Designing a minibinder against chorismate mutase

This site on a Chloroflexota chorismate mutase posed a problem of mixed chemistry. Arginines, a lysine and aspartates lay among small nonpolar patches and exposed backbone, so a binder had to cover the greasy parts without stranding charges away from water or a partner.

Target sequence: MLMAVRGVRGATTVRANDGKAIFDATAELLRILTELNGLRADDIGYVWFTVTPDLDAAFPADAARVGLGWTDVPLICGREIPVPGALDMCVRVLIAWNTSKTQKEIRHAFLRGAKALRPAWAVDLPNDGRKGER

Starting binder, 73 residues: GLEELMDELVAEVSSQEDQFRALRRLREEMARRGIDEDDPYYADRLEDEFADALIEQIEAQGGYDEDDPYFNQ

The predicted pose of the binder on its target:
Amino acid sequence: MLMAVRGVRGATTVRANDGKAIFDATAELLRILTELNGLRADDIGYVWFTVTPDLDAAFPADAARVGLGWTDVPLICGREIPVPGALDMCVRVLIAWNTSKTQKEIRHAFLRGAKALRPAWAVDLPNDGRKGER
Amino acid sequence: GLEELMDELVAEVSSQEDQFRALRRLREEMARRGIDEDDPYYADRLEDEFADALIEQIEAQGGYDEDDPYFNQ
Repeated sequence: MLMAVRGVRGATTVRANDGKAIFDATAELLRILTELNGLRADDIGYVWFTVTPDLDAAFPADAARVGLGWTDVPLICGREIPVPGALDMCVRVLIAWNTSKTQKEIRHAFLRGAKALRPAWAVDLPNDGRKGER
Repeated sequence: GLEELMDELVAEVSSQEDQFRALRRLREEMARRGIDEDDPYYADRLEDEFADALIEQIEAQGGYDEDDPYFNQ
């Protein structure tokens, strides 16, 4: 079985610059990426997060370490380049994944407002109709 | 109301920069109305549906310009 390092991309938007909001949105993104690809922490070389300048209340990497239990996975957070007119309130992720999958078999996930960044990689939220009635 | 605003914002979109501006506007309006504090799941669903509508609008116009500097960022 031939193994290669593949990049797995994700992005999502966060409702507010708040530690819990950043954690929950990032954990949601990582869980969806995990499910779509079958990620295992032992196969991950590293994870790189960026946040837009409006998100500085917490490190998104905490969602990986605490939320997903990726305690041995190298994690880094950075600030996204603040190009005028770019998407706000956005967490982006790049995962280095050791896998036998080809480039086209990798399942990227862009959620919520980040779906507008790349619609071919957009993934819809699970529907819970009871929570959306307001 | 809010649905009418969302329809108006979608109708004006012709680029990814327009989409991001529309998303910012929706977020600001939901905050002004207190929607994201009252029901954060509803706010998240609205944004998700709105993003779908923005995408559909550009697709109807012939799709995304992959040479746009905002594309795939």

All structures and outcomes here were computed rather than measured, and real binding may differ.

In the starting binder, helix 2 set Phe20 against the target's Ala86, Leu87, Ala116 and Leu117, while acidic helix 3 faced the target's Arg15, Arg112 and Lys115. Each step mutated the current lead, the best design so far, and was judged against it.

Owing to D38S and D52F, the predicted complex weakened greatly. Binder Asp52, on helix 3, had formed a salt bridge with target Lys115, while loop residue Asp38 had no lasting contact. Phenylalanine cannot supply that charge, a possible cause, but the variant could not be placed reliably.

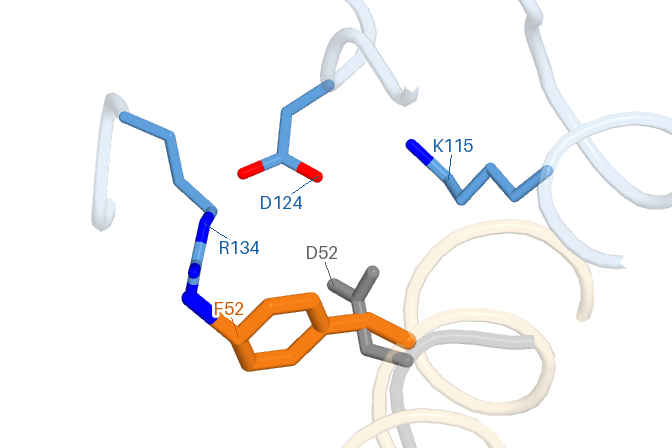
D52F near target Lys115, Asp124 and Arg134, with the old side chain gray, the new one orange and target residues blue. These views use one predicted model apiece and draw its polar contacts as dashes; only those that persist from model to model count as bonds in the text.

D39N with D52E rendered the binder less potent in the prediction. Binder Glu52 kept its charge but lost the bridge to target Lys115 and stayed near the like-charged Asp124, suggesting that side-chain length mattered too. The binder's new loop residue Asn39 only grazed target Arg134.

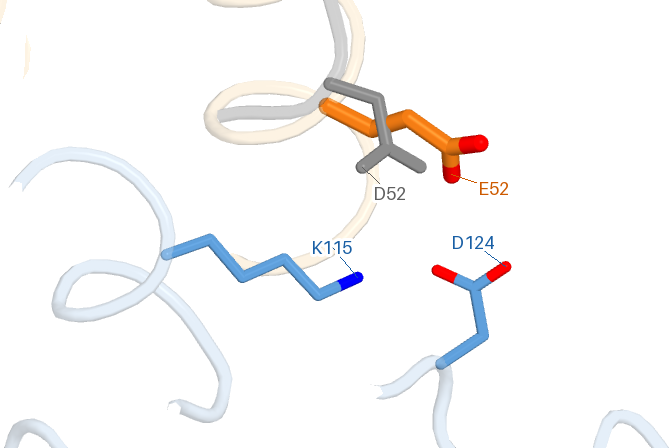
D52E beside target Lys115 and Asp124.

Modelled binding, given R24N, R45S and I55F, dropped sharply. On binder helix 2, Asn24 replaced a salt bridge to target Asp88 with hydrogen bonds to the Ala86 and Asp88 backbone. On helix 3, Ile55 had rested on target Lys115, Ala116 and Pro119, whereas Phe55 kept only Pro119. Binder position 45 remained peripheral. Lost charge pairing and poorer packing may both have contributed.

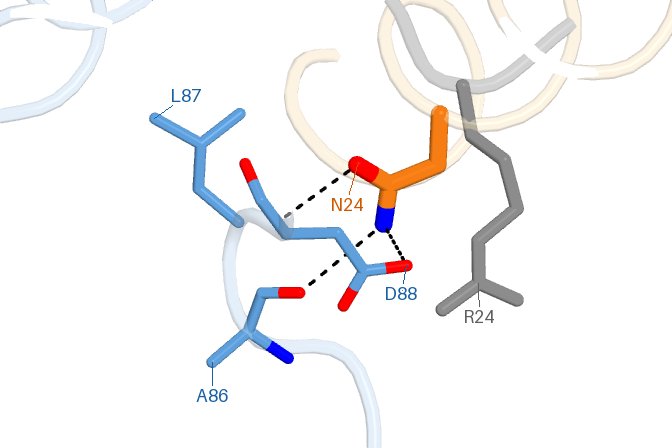
R24N with target Ala86, Leu87 and Asp88.

According to the model, F20Y with I35V likely had no appreciable effect on binding, and the pair was not kept. Binder Tyr20 covered the same nonpolar patch as phenylalanine, so the added hydroxyl seemed tolerated. Binder loop position 35 made no steady contact either way.

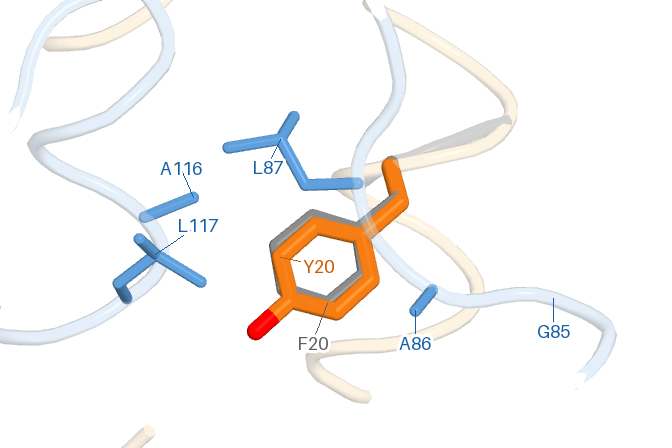
F20Y among target Ala86, Leu87, Ala116 and Leu117.

A43M and D48P were predicted to make the design bind far worse. In binder helix 3, the Ala43 backbone had hydrogen-bonded to target Arg15, and Asp48 had paired with target Lys115. No dependable arrangement emerged, but proline removes that charge and tends to disrupt helices.

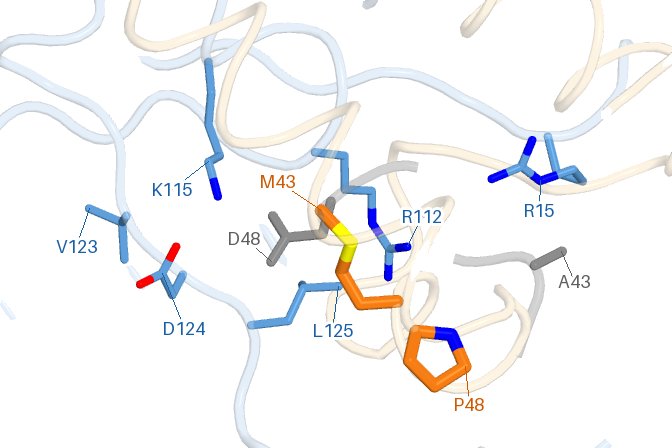
D48P and A43M overlaid on the earlier pose, near target Arg15, Arg112, Lys115 and Asp124.

With R27M, D39G and E47H, the computed complex became much weaker, and its geometry uncertain. Binder Arg27, on helix 2, had bridged to target Asp88, and Glu47, on helix 3, had engaged target Thr13 and Arg15. Binder Asp39 had no steady partner. Removing charge pairs from both helices was a plausible cause.

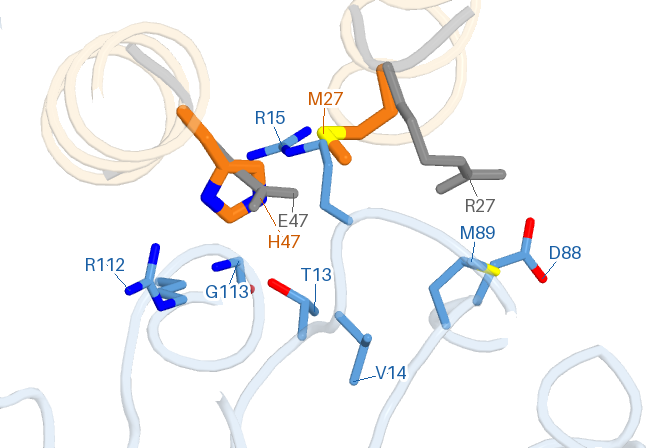
E47H and R27M overlaid on the earlier pose, with target Thr13, Arg15, Asp88 and Met89.

D44Q and A51L left the binder much less potent in the model, with no trustworthy placement. On helix 3, Asp44 had paired with target Arg15 and Arg112, and Ala51 had nestled against target Lys115. Neutral glutamine cannot form salt bridges, and leucine may have been too bulky.

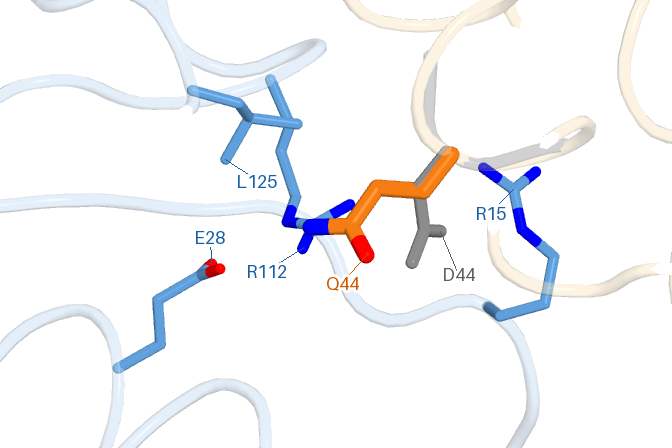
D44Q overlaid on the earlier pose, near target Arg15 and Arg112.

Predicted binding fell with E17D, D48N and Q73Y. Binder Asp17 lost the glutamate's contact with target Gly85, and Asn48 reduced the salt bridge with target Lys115 to a hydrogen bond. At the binder's tail, Tyr73 kept a backbone hydrogen bond to target Arg92, added one to Arg9 and leaned on Arg118, apparently too little to compensate.

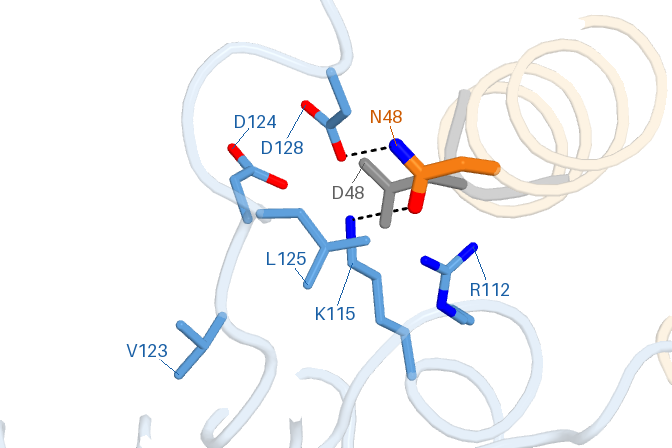
D48N with target Arg112, Lys115, Asp124 and Leu125.

From what the model said, Y41D, I55V and F71Y likely diminished binding greatly. Of these binder residues, only Ile55 had steadily touched the target. Shorter valine might pack less well, but with no reliable structure, the contacts did not explain so large a loss.

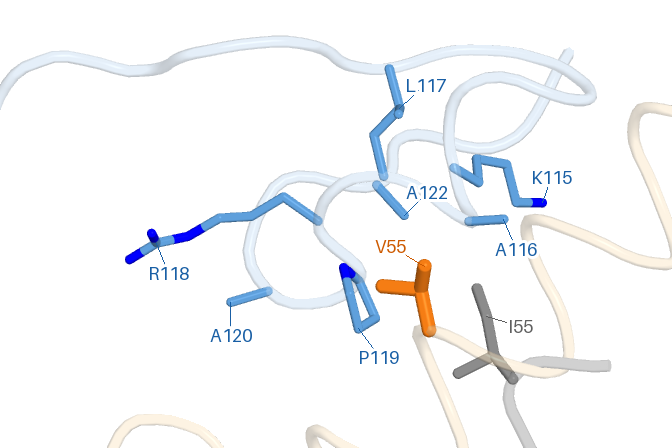
I55V overlaid on the earlier pose, near target Lys115, Ala116 and Pro119.

D44P, D52F and I55M made the design bind far worse in the prediction. The binder gave up acids that had paired with target Arg15, Arg112 and Lys115, took a proline into helix 3 and swapped a branched packing residue for a flexible one. Any of these could have hurt, and no convincing complex resulted.

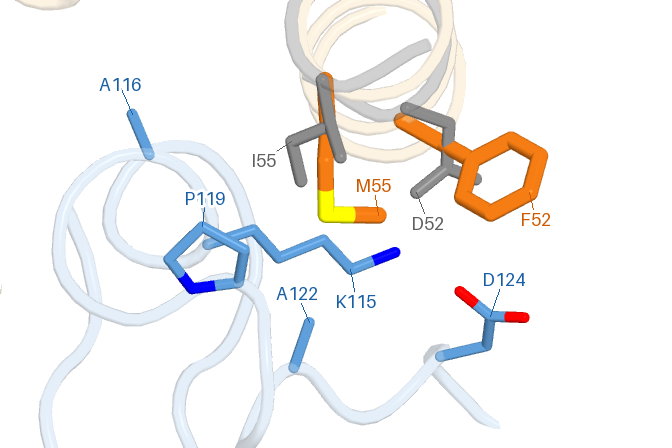
I55M and D52F with target Lys115, Ala116, Pro119 and Asp124.

Owing to D36V and I58V, the modelled complex strengthened, and this variant became the current lead. Binder loop residue Val36 lay against target Arg15 as aspartate had, perhaps better suiting the arginine's hydrocarbon stem, while position 58 on helix 3 stayed out of contact. Binder Pro40 now also met Arg15. Binder Asp44 traded its salt bridge with target Arg112 for a backbone hydrogen bond, and Asp48 settled against Arg112, no longer close to target Asp124. Eased repulsion may have helped, though neither mutation was tested alone.

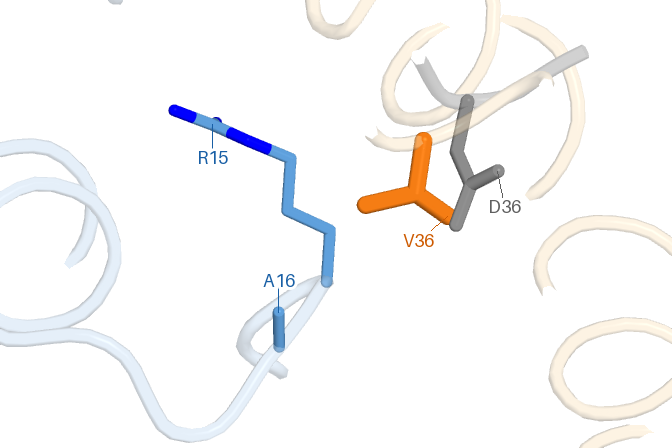
D36V beside target Arg15 and Ala16.

R45E, I55Y and N72Q rendered the binder far less potent, as computed. Binder Glu45 lost the arginine's contact with target Asn127, and Tyr55 held target Pro119 but not Lys115. In the tail, Gln72 lay against target Ala86 instead of hydrogen-bonding to Arg118. As with Phe55, a ring seemed a poor substitute for isoleucine.

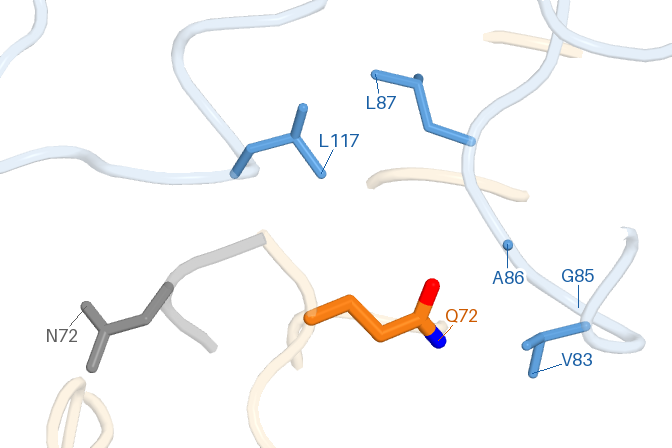
N72Q near target Ala86, Leu87 and Leu117, with the old binder overlaid on the new pose.

Expected binding, given F20I, Y64Q and N72Y, dropped steeply. The binder lost the ring covering the target's nonpolar patch, the loop ring resting on target Pro119 and the amide bonded to target Arg118. Poorer packing was a reasonable guess, but the new contacts could not be established.

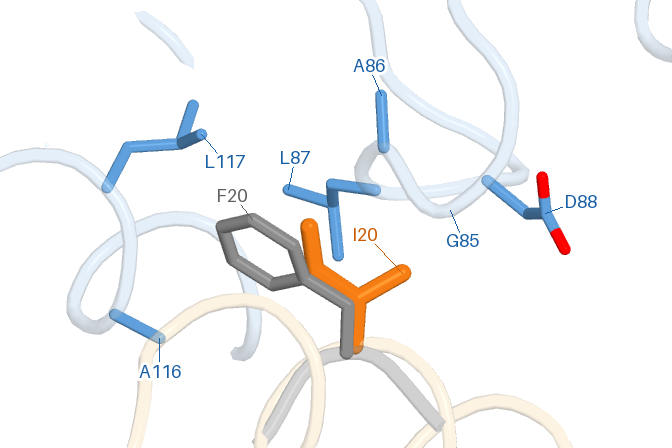
F20I overlaid on the earlier pose, among target Ala86, Leu87, Ala116 and Leu117.

The model suggested that D44L and R45Q likely diminished binding. Binder Leu44 preserved the backbone hydrogen bond to target Arg112 but forfeited salt bridges to Arg15 and Arg130. Binder Gln45 left target Asn127 and merely brushed Arg112. The result again hinted that position 44 benefited from negative charge.

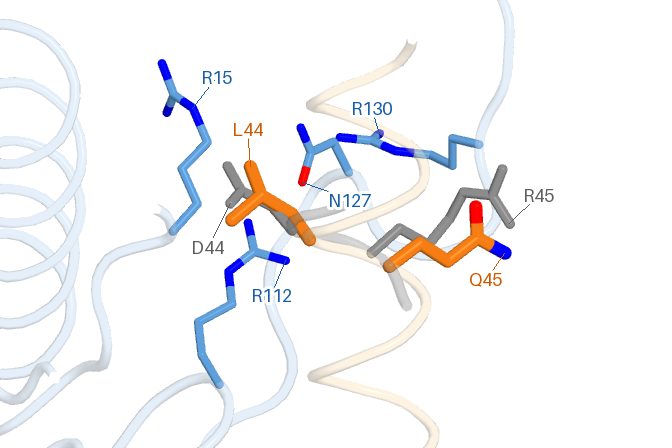
D44L and R45Q with target Arg15, Arg112, Asn127 and Arg130.

E17T, L23T and R27N, all on helix 2, were predicted to make the design bind worse. Binder Thr23 scarcely reached target Gly113, where leucine had packed, and Asn27 lost the arginine's hold on the target's Asp88 backbone and Met89. Binder position 17 gave up only a faint touch on target Gly85. The shorter side chains probably lacked reach.

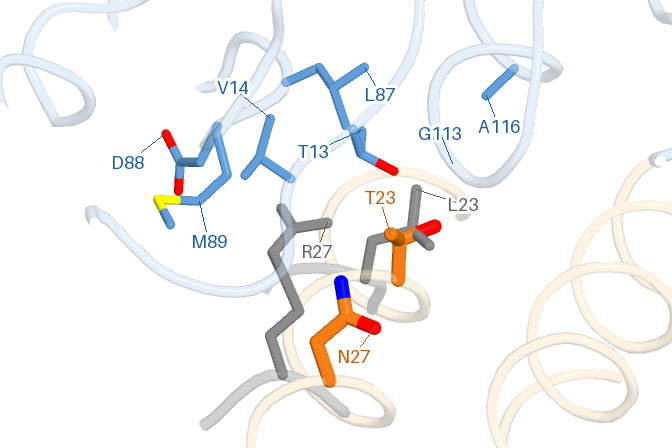
R27N and L23T with target Asp88, Met89 and Gly113.

Owing to E17T, Y42L and Y64F, the predicted complex strengthened, and the variant became the current lead. Binder Thr17 skimmed target Gly85 as glutamate had, position 42 on helix 3 had no steady contact before or after, and Phe64 kept tyrosine's packing against target Pro119. Binder Asn72 even lost its contacts with target Arg118, so the interface did not explain the gain. Since E17T appeared here too, the previous loss more likely came from L23T or R27N.

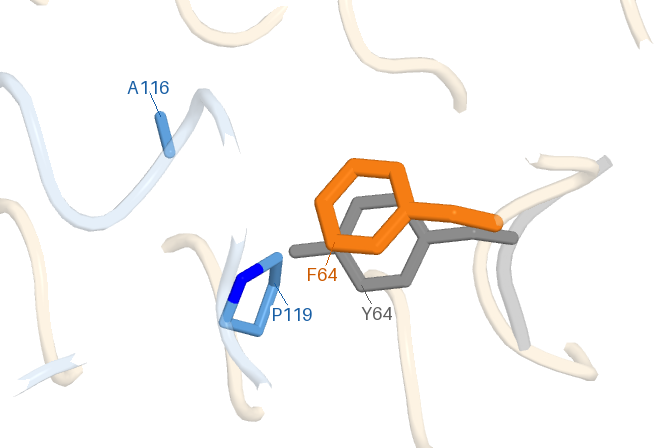
Y64F beside target Ala116 and Pro119.

This design, carrying E17T, D36V, Y42L, I58V and Y64F, was the best overall. It was predicted to bind far better than the start, with a confidently modelled interface.

Final sequence: GLEELMDELVAEVSSQTDQFRALRRLREEMARRGIVEDDPYLADRLEDEFADALIEQVEAQGGFDEDDPYFNQ

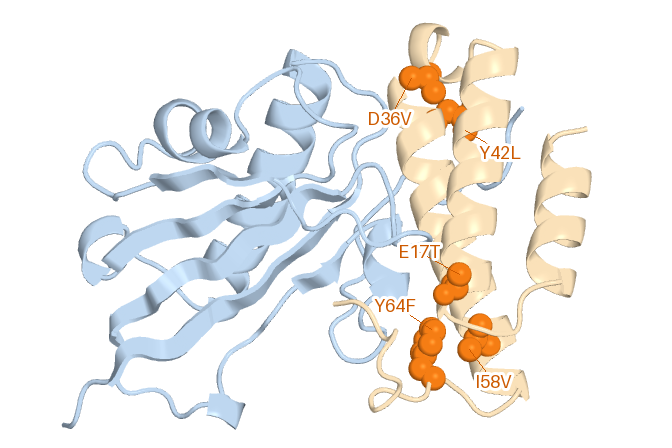
The final complex, with the target pale blue, the binder pale orange and side chains that differ from the start as orange spheres.

The predictions favored a binder with an acidic helix 3: Asp44 pairing with target Arg15, Glu47 hydrogen-bonding to target Thr13, and Asp48 and Asp52 pairing with target Lys115. On helix 2, they favored long, basic Arg24 and Arg27 facing target Asp88. Binder Gln16, never mutated, hydrogen-bonded to the target's Ala116 and Leu117 backbone, and the binder's tail engaged target Arg9, Arg92 and Arg118.

For packing, they favored phenylalanine or tyrosine at binder position 20, leucine at 23, small alanine at 51, isoleucine at 55 and an aromatic ring at 64 against target Pro119. They disfavored designs that removed paired charges, put proline in helix 3 or reshaped Ile55, although mutations always came in groups, so each preference remained an inference. The predicted gains came from changes around the edges that left this charged and nonpolar core in place.